# Mutations in a minibinder against an Actinomadura thioredoxin-like protein

The starting design was a 70-residue minibinder modelled against a thioredoxin-like fold domain-containing protein from Actinomadura sp. KC216. All structures and binding outcomes were computed, not measured.

Target: MARPGVTSPVVDVYEDFACPHCGTFDRMHDPMLKELAVSGRAKVVFHPMVIFGESYQPAHGNALRAAAALRCVGDGARWLSYQDALYSHQPASLSTQGYATSELISYATPLGLTGEGFTSCVQRQRYAESVKTVSKGYIASGVSSTPSVRVNGRTLDTSDPGSPDALRRAIEAAS

Starting design: MKKYKFVFAVEFDDDDDDDGSDELVFYFDEDDDIEEKIKELEFLIKIRKNPANKLVFEYMISELKKLLKQ

Modelled complex:
């Protein structure tokens, strides 16, 4: 997400839809990230992933189904709208089953995502293996928790999300 | 005409792709139906109340309207 010609600083956001901290991060920092992108002060890249191992259920399955469903969206504006819908329906805890494929399809319907191509993509979990593969790559590259933020490839210390301004200042200092 | 580009990068390692990354690009050029794109963005603003996304979509609408005035 960037204005034309804006290639730096690059802000990479690694997110897991089952992670409660990612829901908190989205509410706290997403408005600032989008303002930076719109004002031409950053390129913002979202990386939906599964941080929890396969034995960590239902959180693993929930995160995987949500990320795979989001990958079925082929339009960038609807992608942002569906990302928001996914967070608004985040399972109440890591032990709460959610993001069933029927629910994921129902969240997309108001956005005009009603074609058989989209609904079949979600029902069949077309991108689930790709999401697992990229998630392993992110973890191997040093993503050890979510949310995780990189600025120009350097991981910020965001174990505590901090104040609303702390992340903005770190991004501005890197530019 | 300038091309306007919003880039949403989602990296995927696909079995068929060499570099393992895909990018969703949202941009407009002279071949697009500009009025239709504006209507789509206005619809998305209305359907979901999200001030952050509204900011992004209003910026896109503003840029698209400049293209209509040519």
């Amino acid at each position: 997400m960037a204005r034309p010609g804006v290639t730096s600083p690059v802000v990479d956001v690694y997110e897991d839809f089952a992670c409660p901290h990612c829901g908190t991060f989205d509410r706290m920092h997403d408005p600032m990230l989008k303002e930076l992108a719109v004002s031409g002060r950053a390129k913002v890249v979202f990386h939906p992933m599964v941080i929890f191992g396969e034995s960590y259920q239902p959180a693993h399955g929930n995160a995987l189904r949500a990320a795979a469903a989001l990958r079925c969206v082929g339009d960038g504006a609807r992608w942002l709208s569906y990302q928001d819908a996914l967070y608004s329906h985040q399972p109440a805890s890591l032990s709460t089953q959610g993001y069933a494929t029927s629910e994921l399809i129902s969240y997309a319907t108001p956005l005009g995502l009603t074609g058989e191509g989209f609904t079949s993509c979600v029902q069949r979990q077309r991108y689930a293996e790709s999401v697992k593969t990229v998630s392993k790559g992110y973890i191997a590259s040093g993503v050890s928790s979510t949310p995780s933020v990189r600025v120009n490839g350097r991981t910020l210390d965001t174990s505590d999300p901090g104040s609303p301004d702390a992340l903005r200042r770190a991004i501005e200092a890197a530019s | 005409m300038k091309k306007y580009k919003f880039v949403f990068a989602v990296e995927f390692d696909d079995d068929d792709d060499d570099d393992g990354s895909d990018e969703l690009v949202f941009y407009f050029d002279e071949d697009d139906d500009i009025e239709e794109k504006i209507k789509e963005l206005e619809f998305l603003i209305k359907i979901r109340k999200n001030p952050a996304n509204k900011l992004v979509f209003e910026y896109m609408i503003s840029e698209l309207k400049k293209l209509l005035k040519q």

The binder's first helix lay against target Ala77, Arg78, Pro110 and Leu111, and its second against target Lys34, Val38 and Leu80. Between them, binder Arg48 and Asn50 met target Asp84. The first strand paired with the target's N-terminus, and the following loop crossed target Val45 and His47.

## Step 1: A9P/E11S/D15E

Binder Ala9 rested on target Val45, Glu11 touched target His47 and Tyr138, and Asp15 had no stable partner. Predicted affinity was essentially unchanged, so the starting sequence remained the working design. Pro9 kept Val45 and Ser11 hydrogen-bonded to His47 and Tyr138, suggesting that the glutamate's charge was dispensable.

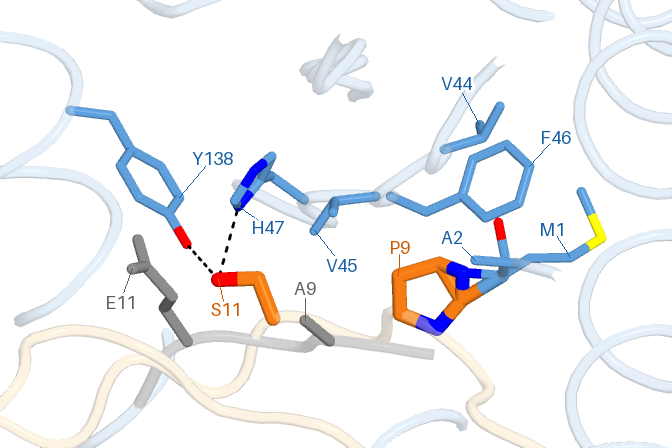
A9P/E11S near target Val45, His47 and Tyr138, with old side chains gray, new ones orange and target residues blue. Throughout, dashed lines are the polar contacts of just the one model drawn; the text counts only contacts that most of the models share.

## Step 2: R48T/A52N/N53F

Binder Arg48 formed a salt bridge with target Asp84, Ala52 touched target Pro31 and Lys34, and Asn53 hydrogen-bonded to target Lys34 and the Leu80 backbone. The predicted loss was large. No reliable pose emerged, so disruption of this polar network was only a plausible cause.

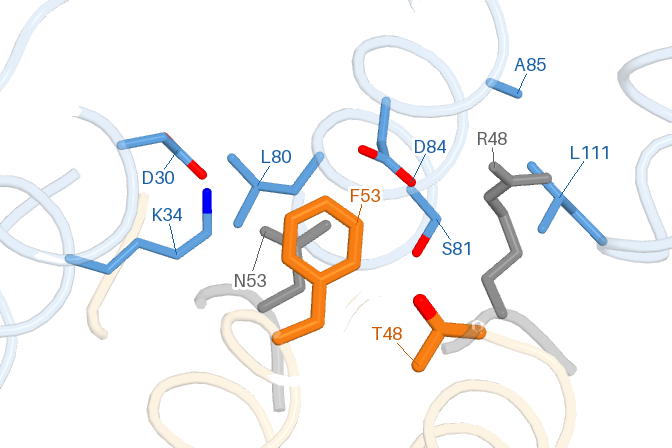
N53F/R48T near target Lys34, Leu80 and Asp84.

## Step 3: F43V/I47M/R48H

Binder Phe43 and Ile47 covered target Leu111 and Pro110, while Arg48 engaged target Asp84 and Ser88. The modelled interaction got weaker. Met47 reached both hydrophobic residues, but Val43 lost contact, and His48 hydrogen-bonded to target Ser81 without replacing the salt bridge. Either loss could have contributed.

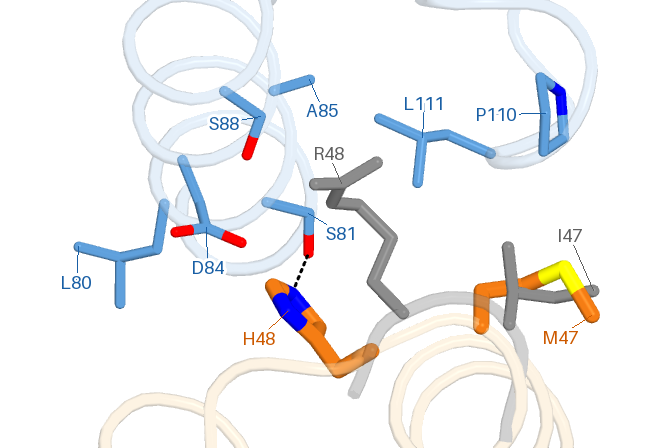
R48H/I47M near target Ser81, Asp84 and Pro110.

## Step 4: E11A/L41I/N53D

Binder Glu11 lay on target His47, Leu41 grazed target Ala77, and Asn53 linked target Lys34 and Leu80. Predicted affinity fell. Asp53 formed a salt bridge with Lys34 but lost Leu80 and sat near target Asp30 and Asp84, which probably repelled it. Ala11 also gave up His47.

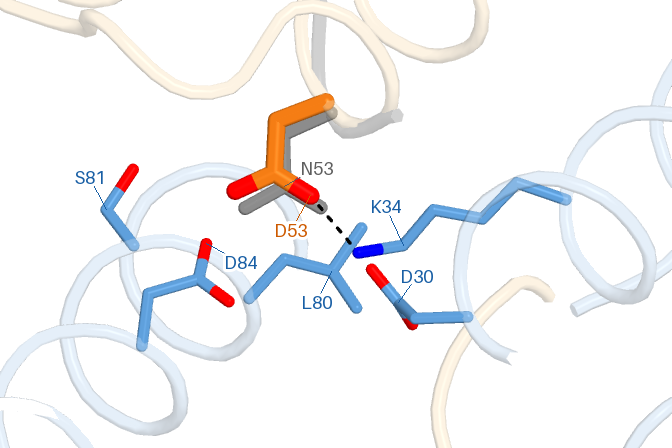
N53D near target Asp30, Lys34 and Asp84.

## Step 5: E40N/L44H/L55V/Y59V

Binder Glu40 brushed target Arg78, Leu44 covered target Ala77 and Arg78, Leu55 touched target Glu35, and Tyr59 engaged target Arg3 and Val38. The variant was a much poorer predicted binder. His44 added a hydrogen bond to target Ser81, but Asn40 disengaged and Val59 lost Arg3. Burying a polar ring in place of leucine may have cost more than the new bond returned.

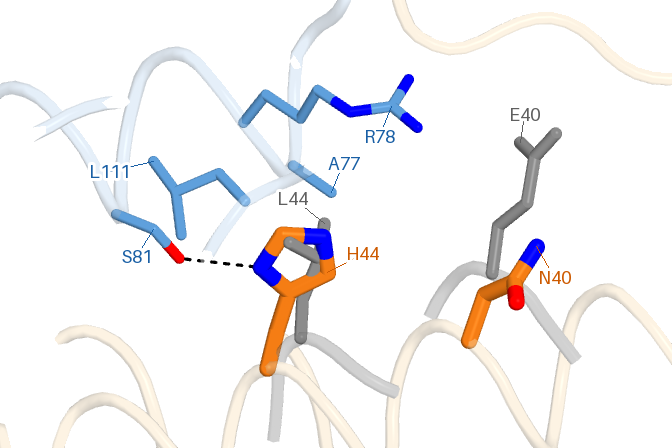
L44H/E40N near target Ala77, Arg78 and Ser81.

## Step 6: K3Q/F12M/Y59S

Binder Lys3 had no lasting contact, Phe12 leaned on target Arg71, and Tyr59 met target Arg3 and Val38. The modelled interaction held level, and the mutations were not kept. Met12 retained Arg71 and Ser59 still reached both partners, so neither aromatic ring appeared essential.

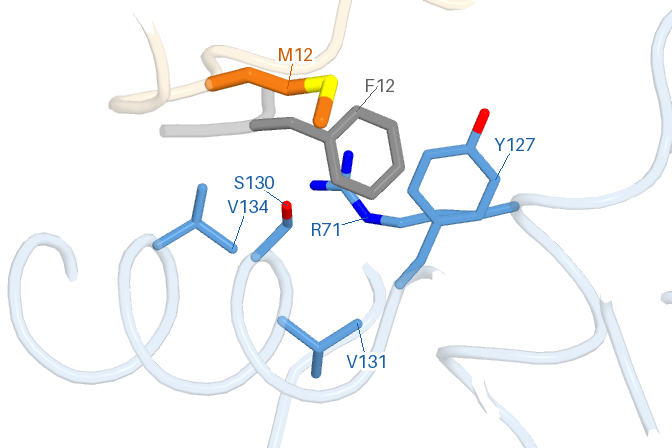
F12M near target Arg71 and Tyr127.

## Step 7: I47T/R48K/V56T

Binder Ile47 sat on target Pro110, Arg48 paired with target Asp84, and Val56 nestled against target Lys34 and Val38. Predicted affinity fell sharply. Lys48 held no stable contact, suggesting that charge alone could not replace arginine's longer reach and multiple hydrogen-bond donors. Both threonines also brought hydroxyls to formerly nonpolar positions.

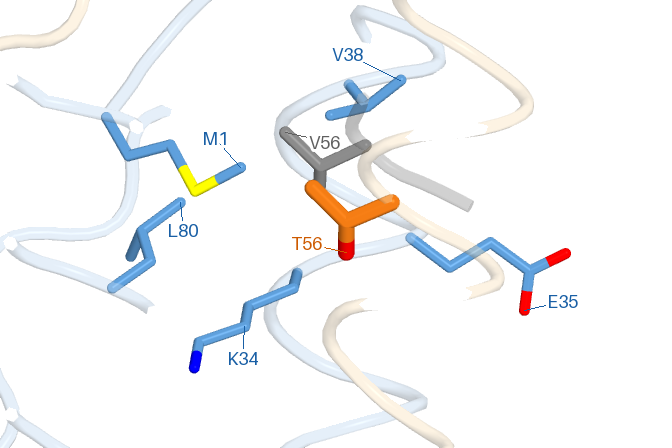
V56T near target Met1, Lys34 and Val38.

## Step 8: E23D/L44H/R48N/L55Y

Binder Glu23 and Arg48 formed salt bridges with target Lys43 and Asp84, while Leu44 and Leu55 rested on target Ala77 and Glu35. The variant was inferior by the score. His44 and Asn48 both hydrogen-bonded to target Ser81 and Tyr55 kept Glu35, but this apparently did not offset losing both salt bridges.

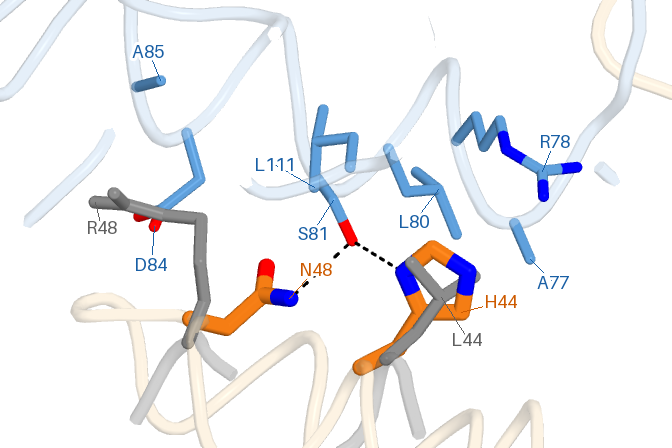
R48N/L44H near target Ala77, Ser81 and Asp84.

## Step 9: A9L/L55W/F57L

Binder Ala9 touched target Val45, Leu55 met target Glu35, and Phe57 spanned target Ala77 and Leu80. A large predicted loss followed. Trp55 spread onto target Pro31 and Lys34, but Leu9 left Val45 and Leu57 no longer reached Leu80. The added bulk seemingly could not compensate for the packing lost.

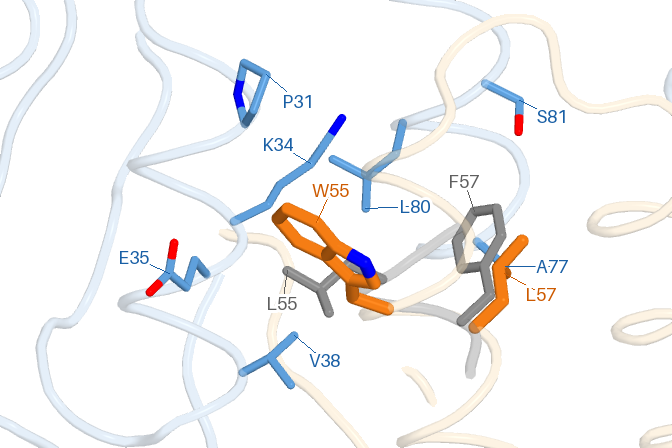
L55W/F57L near target Glu35, Ala77 and Leu80.

## Step 10: K5L/F43I/L44Y

Binder Lys5 skimmed the target's N-terminus, Phe43 touched target Leu111, and Leu44 covered target Ala77 and Arg78. This was a poorer predicted binder. Tyr44 hydrogen-bonded to Arg78 and reached Leu111, which binder Ile43 and Arg48 no longer contacted. The larger ring may have crowded its neighbours.

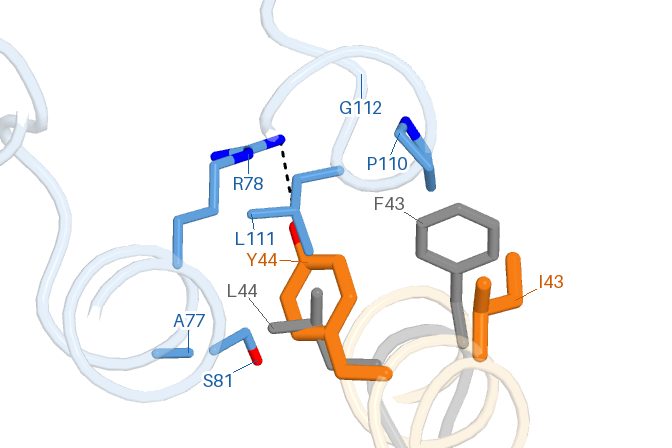
L44Y/F43I near target Arg78 and Leu111.

## Step 11: F6D/F43P/N53Q

Binder Phe6 and Phe43 lay on target Ala2 and Leu111, and Asn53 hydrogen-bonded to target Lys34 and Leu80. The modelled interaction became far weaker. Gln53 kept only the Leu80 hydrogen bond, the first strand lost its pairing with target Met1, and Pro43 disengaged. Proline, lacking an amide hydrogen, may also have disturbed the helix.

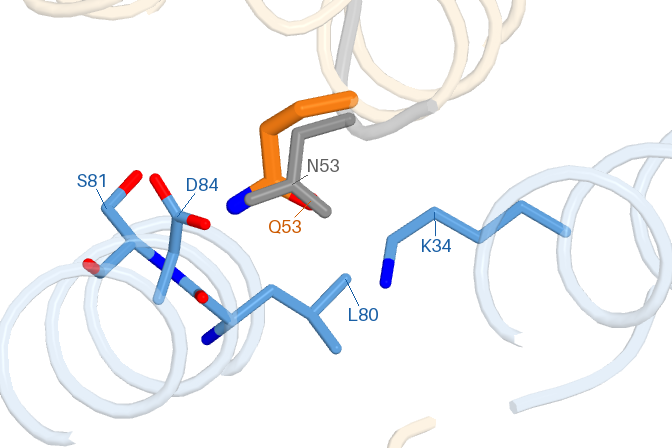
N53Q near target Lys34 and Leu80.

## Step 12: F8H/D14T/Y59W

Binder Phe8 contacted target Met1, Gly76 and Leu80, Asp14 grazed target Ser130, and Tyr59 met target Arg3 and Val38. Predicted affinity scarcely moved, and the working design stood. His8 lost Gly76 and Leu80 but gained a backbone bond to Met1, while Trp59 added target Pro4, possibly balancing the exchange.

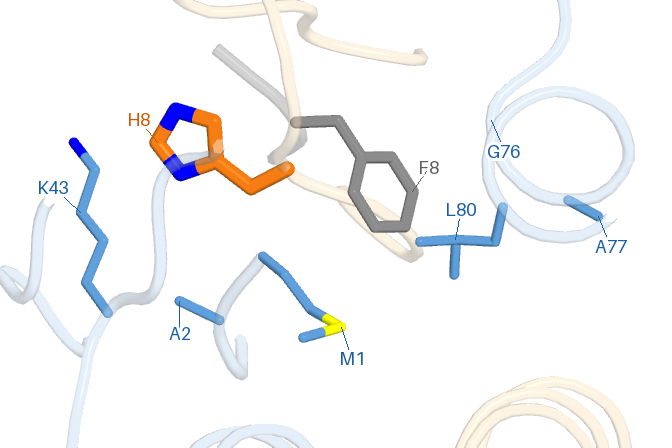
F8H near target Met1, Gly76 and Leu80.

## Step 13: E11L/F26D/A52G

Binder Glu11 touched target His47 and Tyr138, Phe26 covered target Gly76 and Ala77, and Ala52 met target Pro31 and Lys34. Predicted affinity rose, and all three mutations entered the working design. Leu11 settled on target Val134, while Gly52 made only glancing contacts. Asp26 lay near the like-charged target Asp75, but binder Lys37 formed a salt bridge with that residue and binder Leu24 rested against it. The new packing and charge pair may have outweighed the repulsion, although no mutation was tested alone.

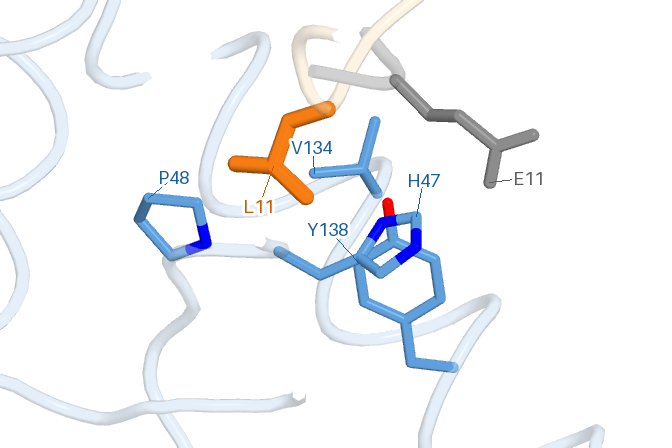
E11L near target His47, Val134 and Tyr138.

## Step 14: A9P/L11S/F12Y

Binder Ala9 and Leu11 rested on target Val45 and Val134, and Phe12 on target Arg71, Ser130 and Val134. There was no clear predicted gain or loss, and the variant was set aside. Pro9 touched target Met1, Tyr12 kept only Arg71, and Ser11 hydrogen-bonded to target Tyr138, perhaps compensating for the reduced packing.

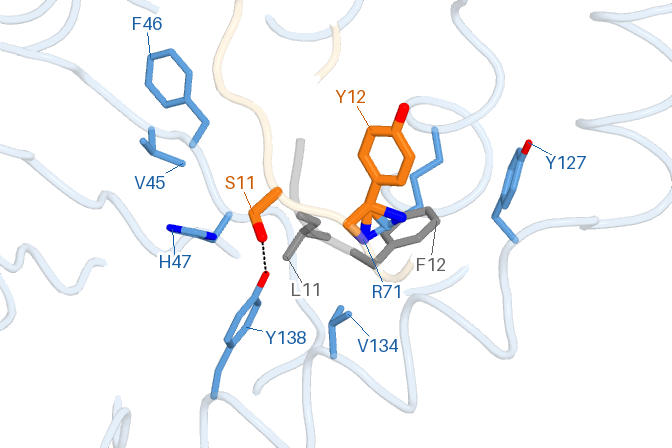
L11S/F12Y near target Arg71, Val134 and Tyr138.

## Step 15: L11W/E23R/F43L/N53Y

Binder Leu11 touched target Val134, Glu23 paired with target Lys43, Phe43 now only brushed target Pro110, and Asn53 linked target Lys34 and Leu80. The modelled interaction weakened. The binder shifted, with Trp11 against target Lys43 and Val45. Arg23 lost the salt bridge and Tyr53 the Lys34 hydrogen bond, both plausible costs.

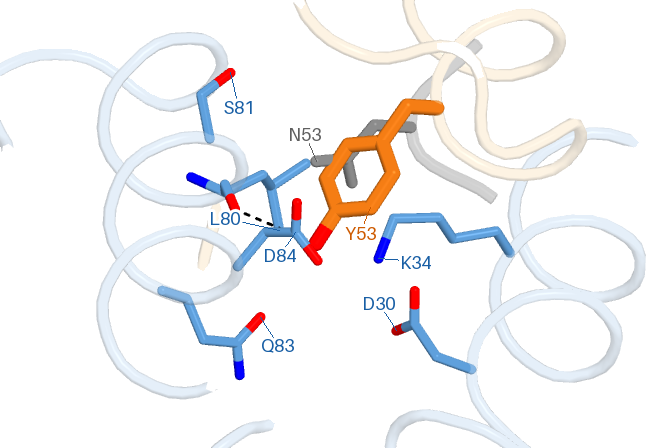
N53Y near target Lys34, Leu80 and Asp84.

## Step 16: A9P/L11S/E36K/K37Y

Binder Ala9 and Leu11 lay on target Val45 and Val134, Glu36 had no stable partner, and Lys37 paired with target Asp75. The variant was a better predicted binder and became the working design. The pose changed: binder Val7 released the target's N-terminus, and Ser11 formed backbone hydrogen bonds with target Val44 and Phe46. This strand-like pairing probably helped. However, A9P/L11S had brought no gain alongside F12Y, Lys36 remained unengaged and Tyr37 only grazed target Ala77, so the contacts did not reveal what caused the shift.

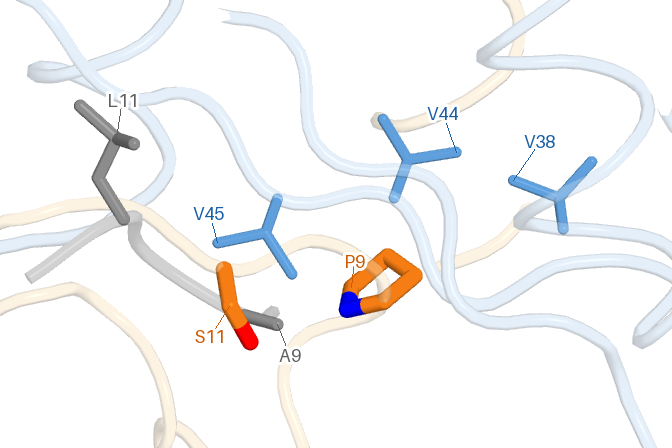
L11S/A9P near target Val38, Val44 and Val45, with the earlier binder superposed on the variant's pose.

## The design carrying A9P/E11S/F26D/E36K/K37Y/A52G

The best design combined steps 13 and 16. It was superior to the start by the score, and its interface was predicted with confidence.

Final design: MKKYKFVFPVSFDDDDDDDGSDELVDYFDEDDDIEKYIKELEFLIKIRKNPGNKLVFEYMISELKKLLKQ

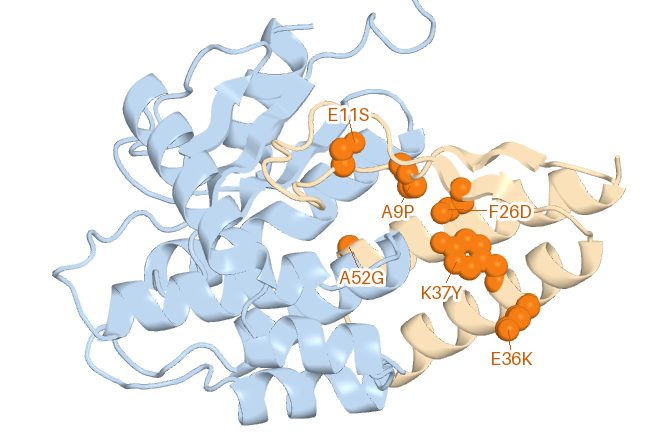
The whole final complex, with the target pale blue, the binder pale orange and side chains differing from the start as orange spheres.

## What the predictions favored

The predictions favored arginine at binder position 48, reaching target Asp84 and Ser88, and asparagine at 53, hydrogen-bonding to both target Lys34 and the Leu80 backbone. Around them, they favored nonpolar side chains: binder Leu44 on target Ala77 and Arg78, Ile47 on target Leu111, Leu55 on target Glu35, and Val56 and Phe57 on target Leu80. Every variant altering these positions fared worse, though always with several mutations at once.

In the best model, the binder's loop followed a target strand. Binder Ser11 and Asp13 made backbone bonds to target Phe46, binder Val10 and Phe12 lay against it, and Asp13 formed a salt bridge with target Arg71. Binder positions 8, 11, 12 and 59 tolerated some substitution.

The predictions argued against lysine or shorter residues at binder position 48, acidic or larger residues at 53, polar rings at 44, and trading established hydrophobic packing for extra bulk or an isolated hydrogen bond.